# Side-chain swaps in a minibinder for a DUF1801 protein

The target is a DUF1801 domain-containing protein from the FCB group.

Target sequence: MPHRPPPPAPPGGAGGGGRSLDALVERSVAGVRKAVRWNSPFYGVEGRGWFLSFHCFTKYVKVTFLNGASLRPVPPVASKHEMVRYFHIHEGDEIDEELWVSWLEQAAGLPGEKLF

Starting binder: ETARLMDLLEEITAGMSSAELQAFLERLIDAFENGEASFDPDFSLFAGFDRDTVLRVGKILLAIFSNPEEEEEEQ

In silico complex, binder last:
């Protein structure tokens, strides 16, 4: 089936991309556990740990997949931490929702990080 | 426990920019890797936590809050 792109979220600086991503996470992971630490959202699964966070920088939103090395396909940006991968969302980027739903479902199904 | 470590870290780093937080975490990790944390007043509050836990959490937080597109490092 052809994927019809959604209307673009209005990307207004770093915060706009984060709101679209938050909605996508909630839609993709039923019962997702959320917290905000250091002004950054964290997403986890109760009893399994945290799998995703994002932080808004001036030029982009950095999305951190805490067990990103285990995802298929591997998210594109490497980290010095061997298990972590990133995706960088810049203003005007379109989100491939099918890919992101797949990543989020995979990440939520894996052991996460015990943080809080 | 790990939750208490996260709470202490957030309290101590309250108000830091992302760059300041990154620098703090780099110093914290270095202090614990080198066995110097108990000698440094900035990090002695963490001495009661398990070393491997501090390192694991610190490295995760550093990964989250570092800025790989930081232009200050480009020449």
């Amino acid at each position: 089936m052809p994927h019809r792109p959604p209307p673009p979220a209005p990307p207004g600086g770093a915060g706009g991309g984060g709101r679209s991503l938050d909605a996508l996470v909630e839609r993709s992971v039923a019962g997702v556990r959320k917290a905000v630490r250091w002004n950054s959202p964290f997403y986890g699964v109760e009893g399994r740990g945290w799998f995703l966070s994002f932080h808004c920088f001036t030029k982009y939103v950095k999305v951190t997949f805490l067990n990103g090395a285990s995802l298929r396909p591997v998210p594109p940006v490497a980290s010095k931490h061997e298990m972590v991968r990133y995706f960088h969302i810049h203003e005007g980027d379109e989100i491939d929702e099918e890919l992101w739903v797949s990543w989020l479902e995979q990440a939520a199904g894996l052991p996460g990080e015990k943080l809080f | 426990e790990t939750a208490r470590l996260m709470d202490l870290l957030e309290e101590i780093t309250a108000g830091m920019s992302s760059a300041e937080l990154q620098a703090f975490l780099e110093r914290l990790i270095d202090a614990f890797e080198n066995g110097e944390a108990s000698f440094d007043p900035d990090f002695s509050l963490f001495a009661g936590f398990d070393r491997d836990t501090v390192l694991r959490v610190g490295k995760i937080l550093l990964a989250i809050f570092s800025n790989p597109e930081e232009e200050e490092e480009e020449q």

All structures and binding effects here are computed rather than measured, and could be mistaken.

## The end of helix 3 and the loop beyond

The first candidate combines A63E and F65T. Binder A63 rests against target V84 and hydrogen-bonds through its backbone to K62 and Y86, while binder F65 lies against target W38, S40, F42 and H55. In this variant, predicted recognition of the target is poorer, so the starting design remains the current lead. E63 keeps the backbone bonds and reaches target K80 and H81, but T65 only grazes the surface. Threonine is probably too small to replace the ring, though either swap could contribute.

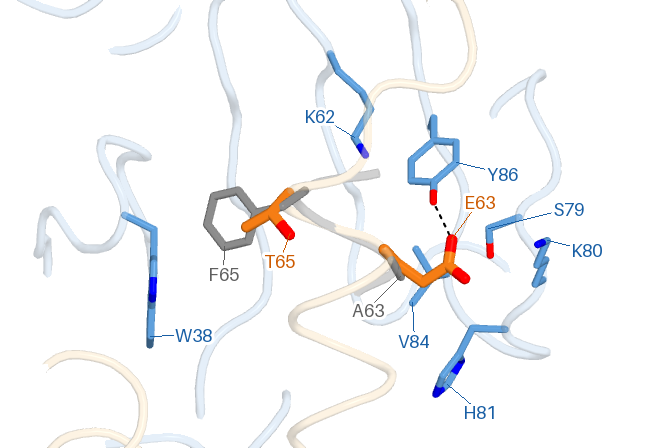
A63E and F65T near target W38, K62, H81 and Y86, with old side chains gray, new ones orange and target residues blue. Each close-up shows one of several predicted models, with close polar atoms joined by dashes; the description keeps to bonds found in a majority of the models.

Next, F65M replaces the same ring, and N67A removes an amide that touches target F57 and hydrogen-bonds to Y60. Introduced into the current lead, the pair produces a predicted loss in binding. M65 retains target W38 and F42 but not S40 or H55, and A67 meets only F57. Less coverage and a missing hydrogen bond are both plausible causes.

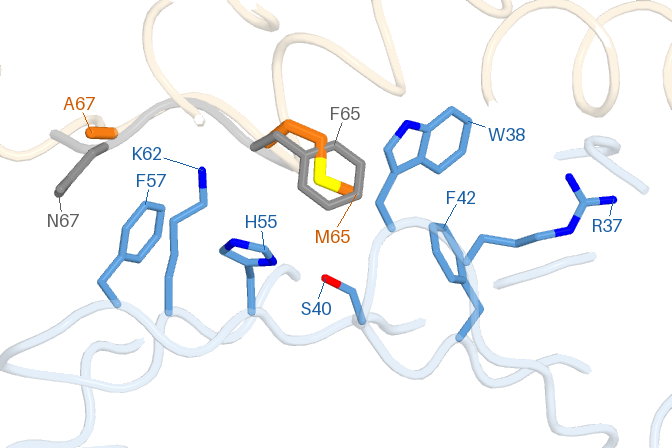
F65M and N67A with target W38, F42, H55 and F57.

N67D changes that amide beside target F57 and Y60 to an acid, while E74A alters a binder residue with no lasting hold on the target. For predicted binding, the combination is beneficial, and it becomes the current lead. D67 preserves the asparagine's contacts, and binder E71 gains a salt bridge to target K80. Aspartate may suit this lysine-rich surface by adding negative charge without changing shape, but its effect cannot be separated from that of E74A.

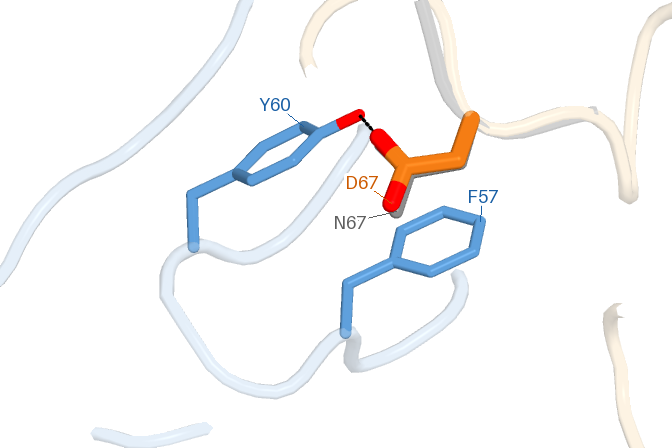
N67D beside target F57 and Y60.

Another candidate carries I60V, F65M and E69Q. Binder I60 touches target E113 and L115, F65 occupies the W38 patch, and E69 lies along target Y60 while hydrogen-bonding to H88 and H90. These substitutions sharply reduce predicted affinity. V60 keeps its partners, but M65 holds only W38, Q69 disengages, and binder S18 loses its bond to target H55. Since the earlier F65M candidate suffers less, losing the histidine bonds at position 69 may add to the damage.

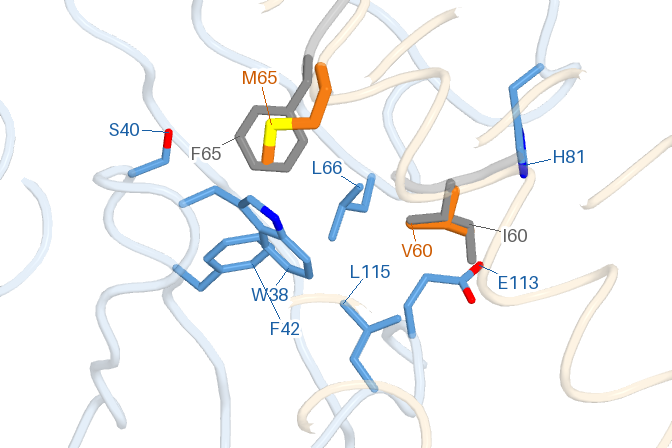
F65M and I60V among target W38, F42, E113 and L115.

L9M changes a binder leucine against target W38, and A63G deletes the methyl group against target V84. This binder should bind much less avidly than the current lead. M9 still meets W38, but G63 loses V84 and the backbone bond to Y86. Neighboring binder I64 also lets go of target S53, K62 and L66. Glycine's flexibility probably loosens the end of helix 3.

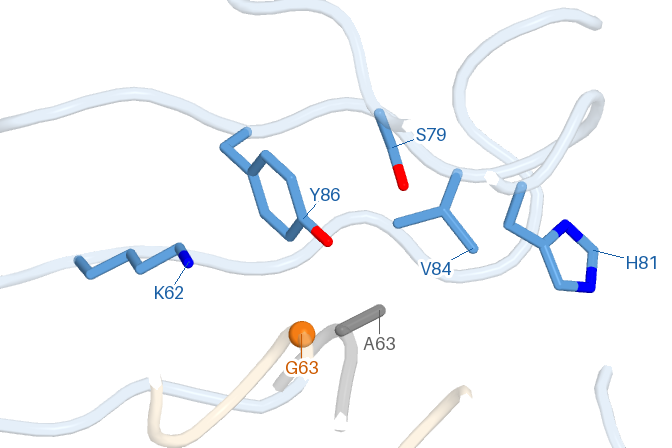
A63G near target K62, V84 and Y86.

I60L reshapes the binder side chain against target E113 and L115, and D67Q lengthens the one bonded to target Y60. In this variant, modelled recognition is far poorer. L60 trades L115 for H81, Q67 retains only F57, and binder I64 and P68 slip from target S53 and Y86, respectively. Leucine's different branching may shift the helix, while glutamine seems too long to keep the Y60 bond.

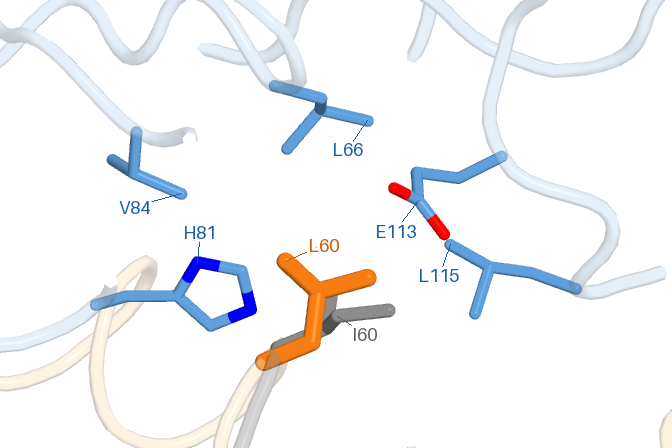
I60L near target H81, E113 and L115.

## Helices 1 and 2, and the loop facing target Y60

T2M replaces a binder threonine touching target L115, and S18Y replaces the serine hydrogen-bonded to target H55. Added to the current lead, they produce a large predicted loss in binding. M2 stays on L115, while Y18 leans against H55 without bonding to it. Binder F65 loses H55, and binder I64 loses target S53 and T64, suggesting that the bulky tyrosine crowds the central contacts apart.

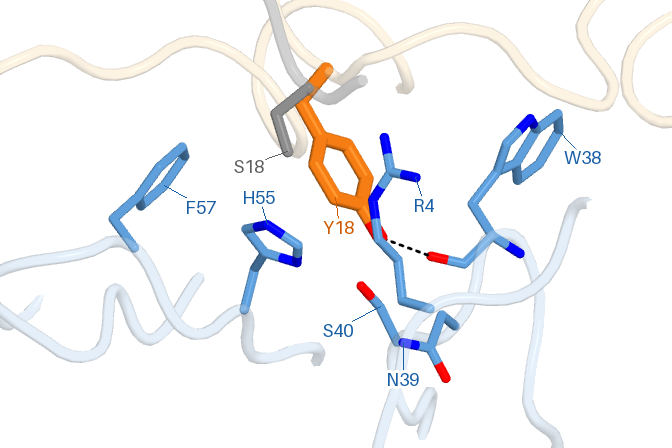
S18Y beside target W38, S40, H55 and F57.

D7Q neutralizes a binder acid paired with target R37, and D67L puts a hydrophobic side chain in place of the acid bonded to target Y60. For binding, the pair is predicted to be detrimental. Q7 makes no persistent contact, L67 merely brushes target F57, and binder M6 and E10 lose hydrogen bonds to the R37–W38 stretch. Leucine cannot accept a hydrogen bond from tyrosine, which may explain part of the decline.

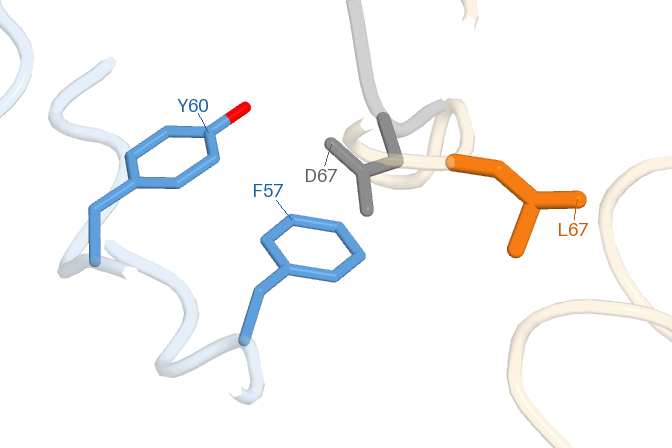
D67L beside target F57 and Y60.

T2L, M6Y and E10Y all fall in helix 1. Binder T2 touches target L115, and M6 contacts W38, L115 and F116, with a backbone bond to R37. Binder E10 forms a salt bridge with R37 and bonds to the W38 backbone. Together the substitutions reduce predicted affinity. L2 moves to target K114, Y6 gives up W38 and L115 while bonding to R37, and Y10 touches R37 and W38 without the polar links. Binder L9 also leaves W38, so the rings may be too bulky for this face.

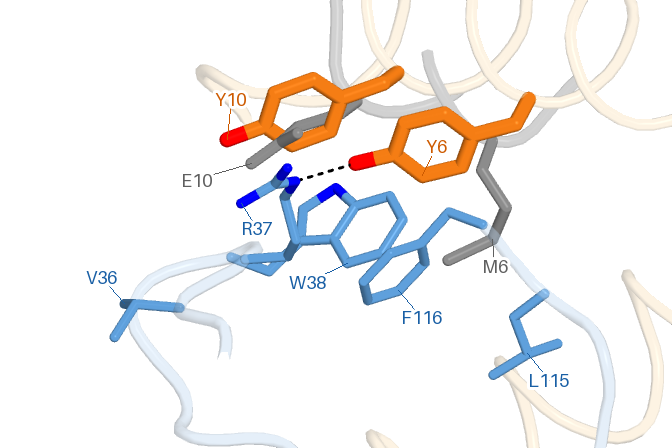
M6Y and E10Y around target R37, W38, L115 and F116.

F65Y adds a hydroxyl to the ring on target W38 and F42. It comes with S66T, at a residue whose backbone bonds to target K62, and D67R, at the partner of target Y60. This binder is expected to bind less avidly than the current lead. Y65 gains hydrogen bonds to target S40 and the R37 backbone but leaves F42, and T66 keeps its bond. R67 loses Y60, and binder P68 loses target K62 and Y86. A positive charge near the target's lysines could outweigh the new bonds.

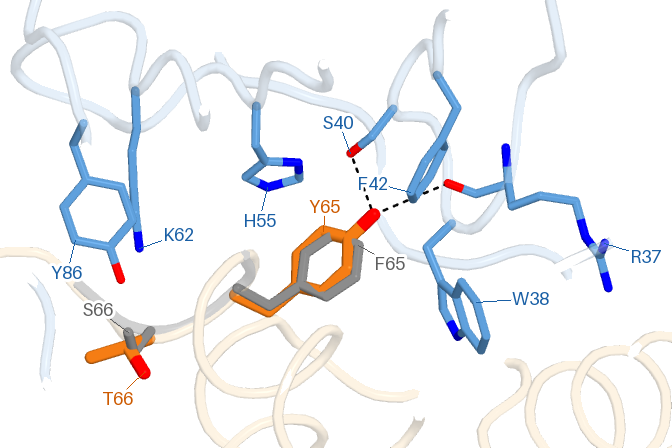
F65Y and S66T with target R37, W38, S40, F42 and K62.

D7R reverses the charge facing target R37, and D67Q again replaces the acid bonded to target Y60. In this variant, computed recognition is poorer. R7 finds no stable partner, Q67 touches only target F57, and binder M6, L9 and E10 lose contacts around R37 and W38. Either swap may be responsible. The drop is smaller than with I60L and D67Q, hinting that I60L carries its own cost.

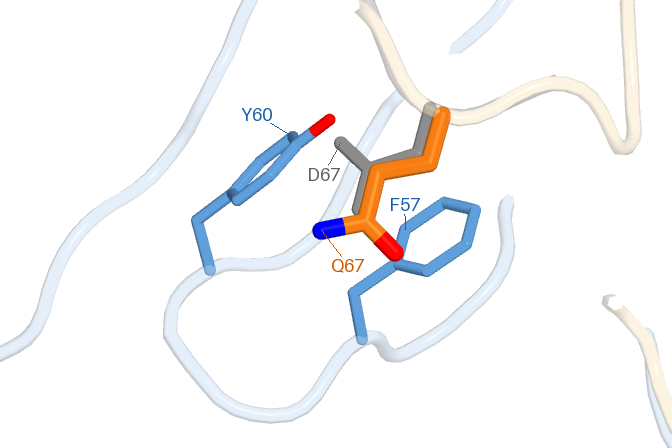
D67Q beside target F57 and Y60.

## Around target W38 and the K62–Y86 strands

E10R reverses the binder charge paired with target R37, L61M alters a contact with target W38, and A63S adds a hydroxyl beside target V84. Introduced into the current lead, they produce no net change in predicted binding and are not kept. M61 and S63 preserve the old contacts. R10 sets a like charge near R37, and binder D7 loses its salt bridge too. The contacts do not explain this tolerance, but those bridges appear dispensable here.

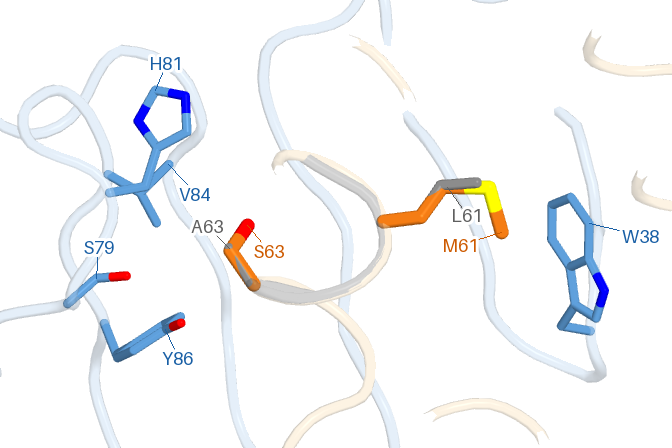
A63S and L61M with target W38, V84 and Y86.

The next candidate joins F65Y, at the W38 patch, with D67S and E69F, which replace the acids bonded to target Y60 and to target H88 and H90, respectively. For predicted binding, the set is strongly detrimental. Y65 behaves as before and S67 keeps the Y60 bond, but F69 only skims Y60. Binder P68 loses target K62, Y86 and H88. Without the glutamate, the start of helix 4 probably lifts away.

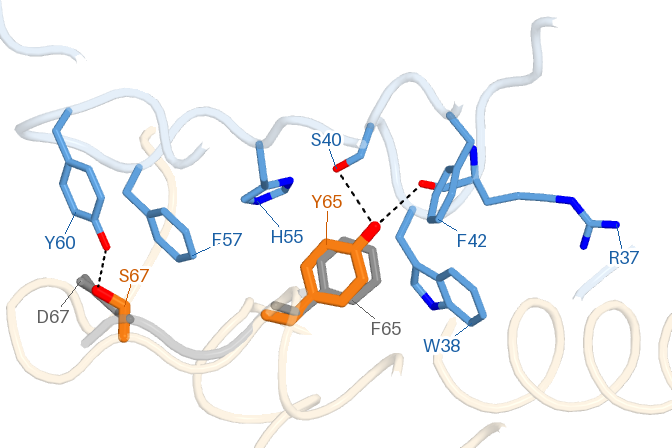
F65Y and D67S with target W38, S40, F57 and Y60.

A63S returns beside target V84, now with D67Y at the residue bonded to target Y60. The substitutions lower predicted affinity. S63 again preserves alanine's contacts, whereas Y67 loses Y60, and binder E69 loses both Y60 and its hydrogen bond to H88. Because A63S also appears in a neutral candidate, the tyrosine is the likelier cause.

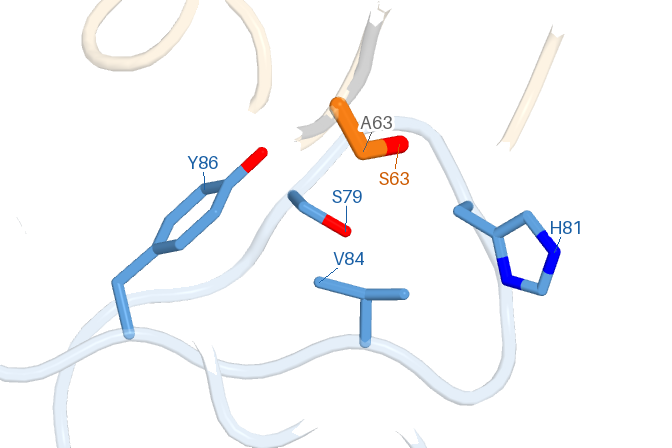
A63S near target H81, V84 and Y86.

## The target's C-terminal tail and the interface rim

T2P changes the binder residue touching target L115, and M6S shortens the one contacting target R37, W38, L115 and F116. E73D shortens an acid paired with target K59. This binder should bind more avidly than the current lead, and takes its place. P2 stays on L115, while S6 gives up W38, keeps R37 and F116, and hydrogen-bonds to the L115 backbone. D73 loses the salt bridge, but binder V57 now reaches L115. A small polar residue at position 6 may let the target's tail settle closer, and proline suits a helix's first turn, though no swap is tested alone.

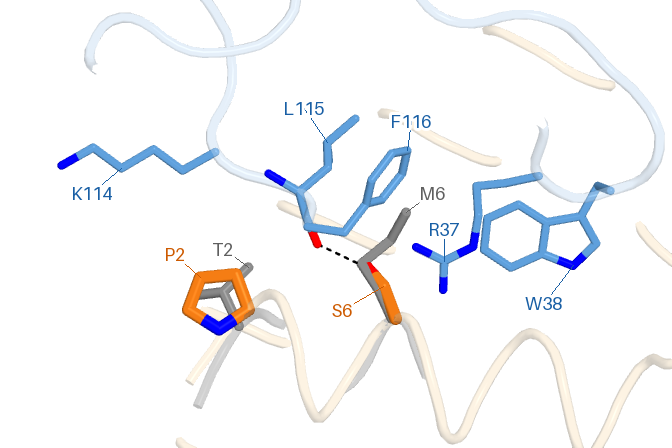
M6S and T2P near target R37, W38, L115 and F116.

L45P alters a binder loop residue with no regular target contact, and E71D shortens the acid paired with target K80. In this variant, predicted recognition is intact, and the current lead is unchanged. Neither new residue engages the target, suggesting that the K80 bridge adds little.

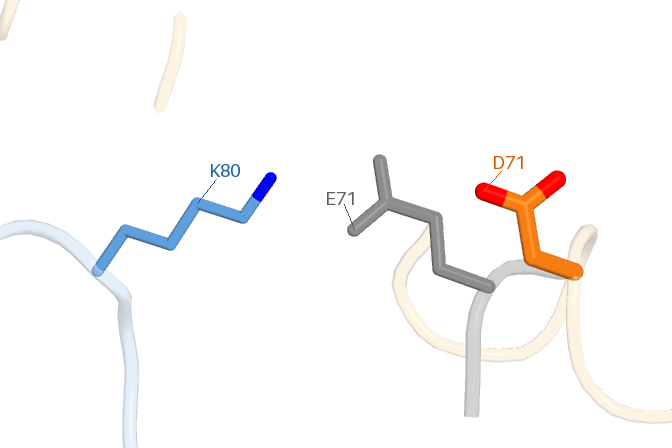
E71D near target K80.

L21W enlarges a binder residue against target W38, S66N changes one backbone-bonded to target K62, and E69L removes the acid bonded to target H88 and H90. In the current lead, they produce a steep predicted loss in binding. W21 and N66 keep their partners, but L69 detaches. Binder L9, S18 and A63 also lose target W38, H55 and V84, respectively. Crowding by tryptophan and loss of the histidine bonds may both contribute.

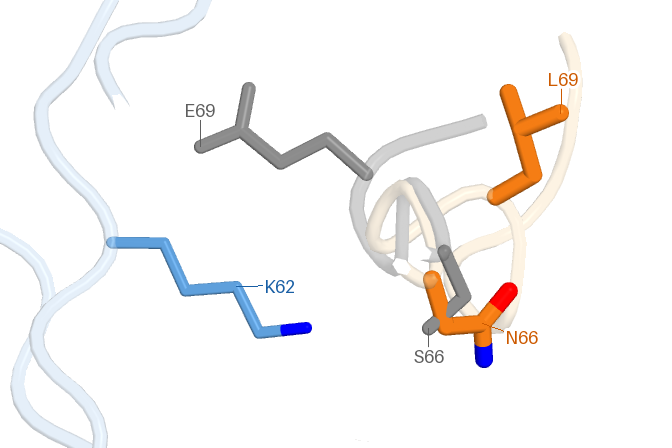
E69L and S66N near target K62, with the old binder superimposed on the new pose.

L61Y enlarges another binder residue against target W38, and E71R reverses the charge paired with target K80. For predicted binding, the pair is neutral and is not adopted. Y61 extends to target F42 and L115, while R71 disengages and binder S6 loses its backbone bond to target R37. The ring seems to fit, but any benefit may be offset by those losses.

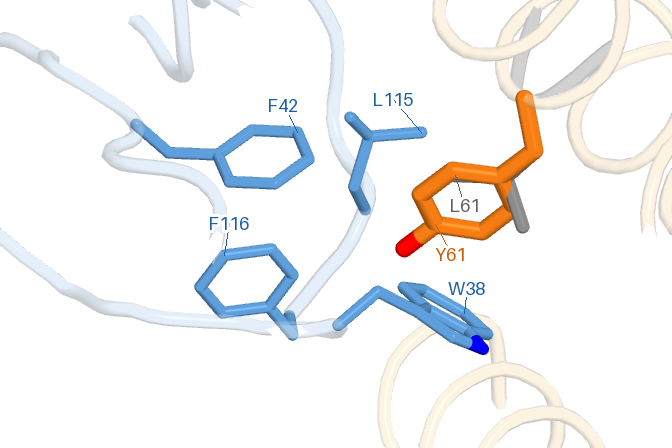
L61Y among target W38, F42, L115 and F116.

## What the predictions favor

The best design carries T2P, M6S, N67D, E73D and E74A. Its interface is modelled with confidence, and it is predicted to bind better than the starting design.

Final binder: EPARLSDLLEEITAGMSSAELQAFLERLIDAFENGEASFDPDFSLFAGFDRDTVLRVGKILLAIFSDPEEEEDAQ

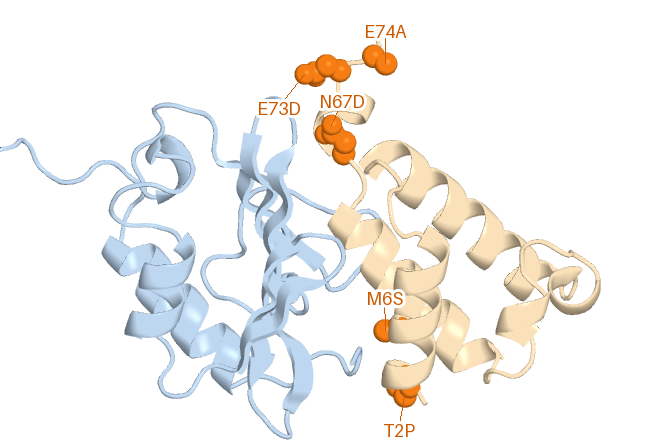
The final complex, with the target pale blue, the binder pale orange and side chains that differ from the start shown as orange spheres.

The predictions favor a hydrophobic center around target W38 and F42, formed by binder L9, L21, L61, I64 and F65. Phenylalanine is preferred at 65, while 61 appears to accept methionine or tyrosine. Binder I60 is best left against target L115, and S18 small enough to hydrogen-bond to H55 without crowding it. Binder positions 63, 64 and 66 supply backbone bonds to target K62, with alanine or serine fitting at 63.

Beyond that center, the models favor a short hydrogen-bond acceptor at binder 67, preferably aspartate, for target Y60. It is followed by P68 against target Y86 and H88, and E69 for H88 and H90. Every candidate that replaces E69 fares far worse, although each carries other swaps. At the target's tail, the favored arrangement is binder P2 with a small, polar S6. The salt bridges to target R37, K59 and K80 look less important.

The predictions argue against glycine at binder 63, leucine at 60, aromatic bulk at 6, 10 or 18, and long, hydrophobic or positive side chains at 67. Since all these swaps come in combination, each preference remains an inference.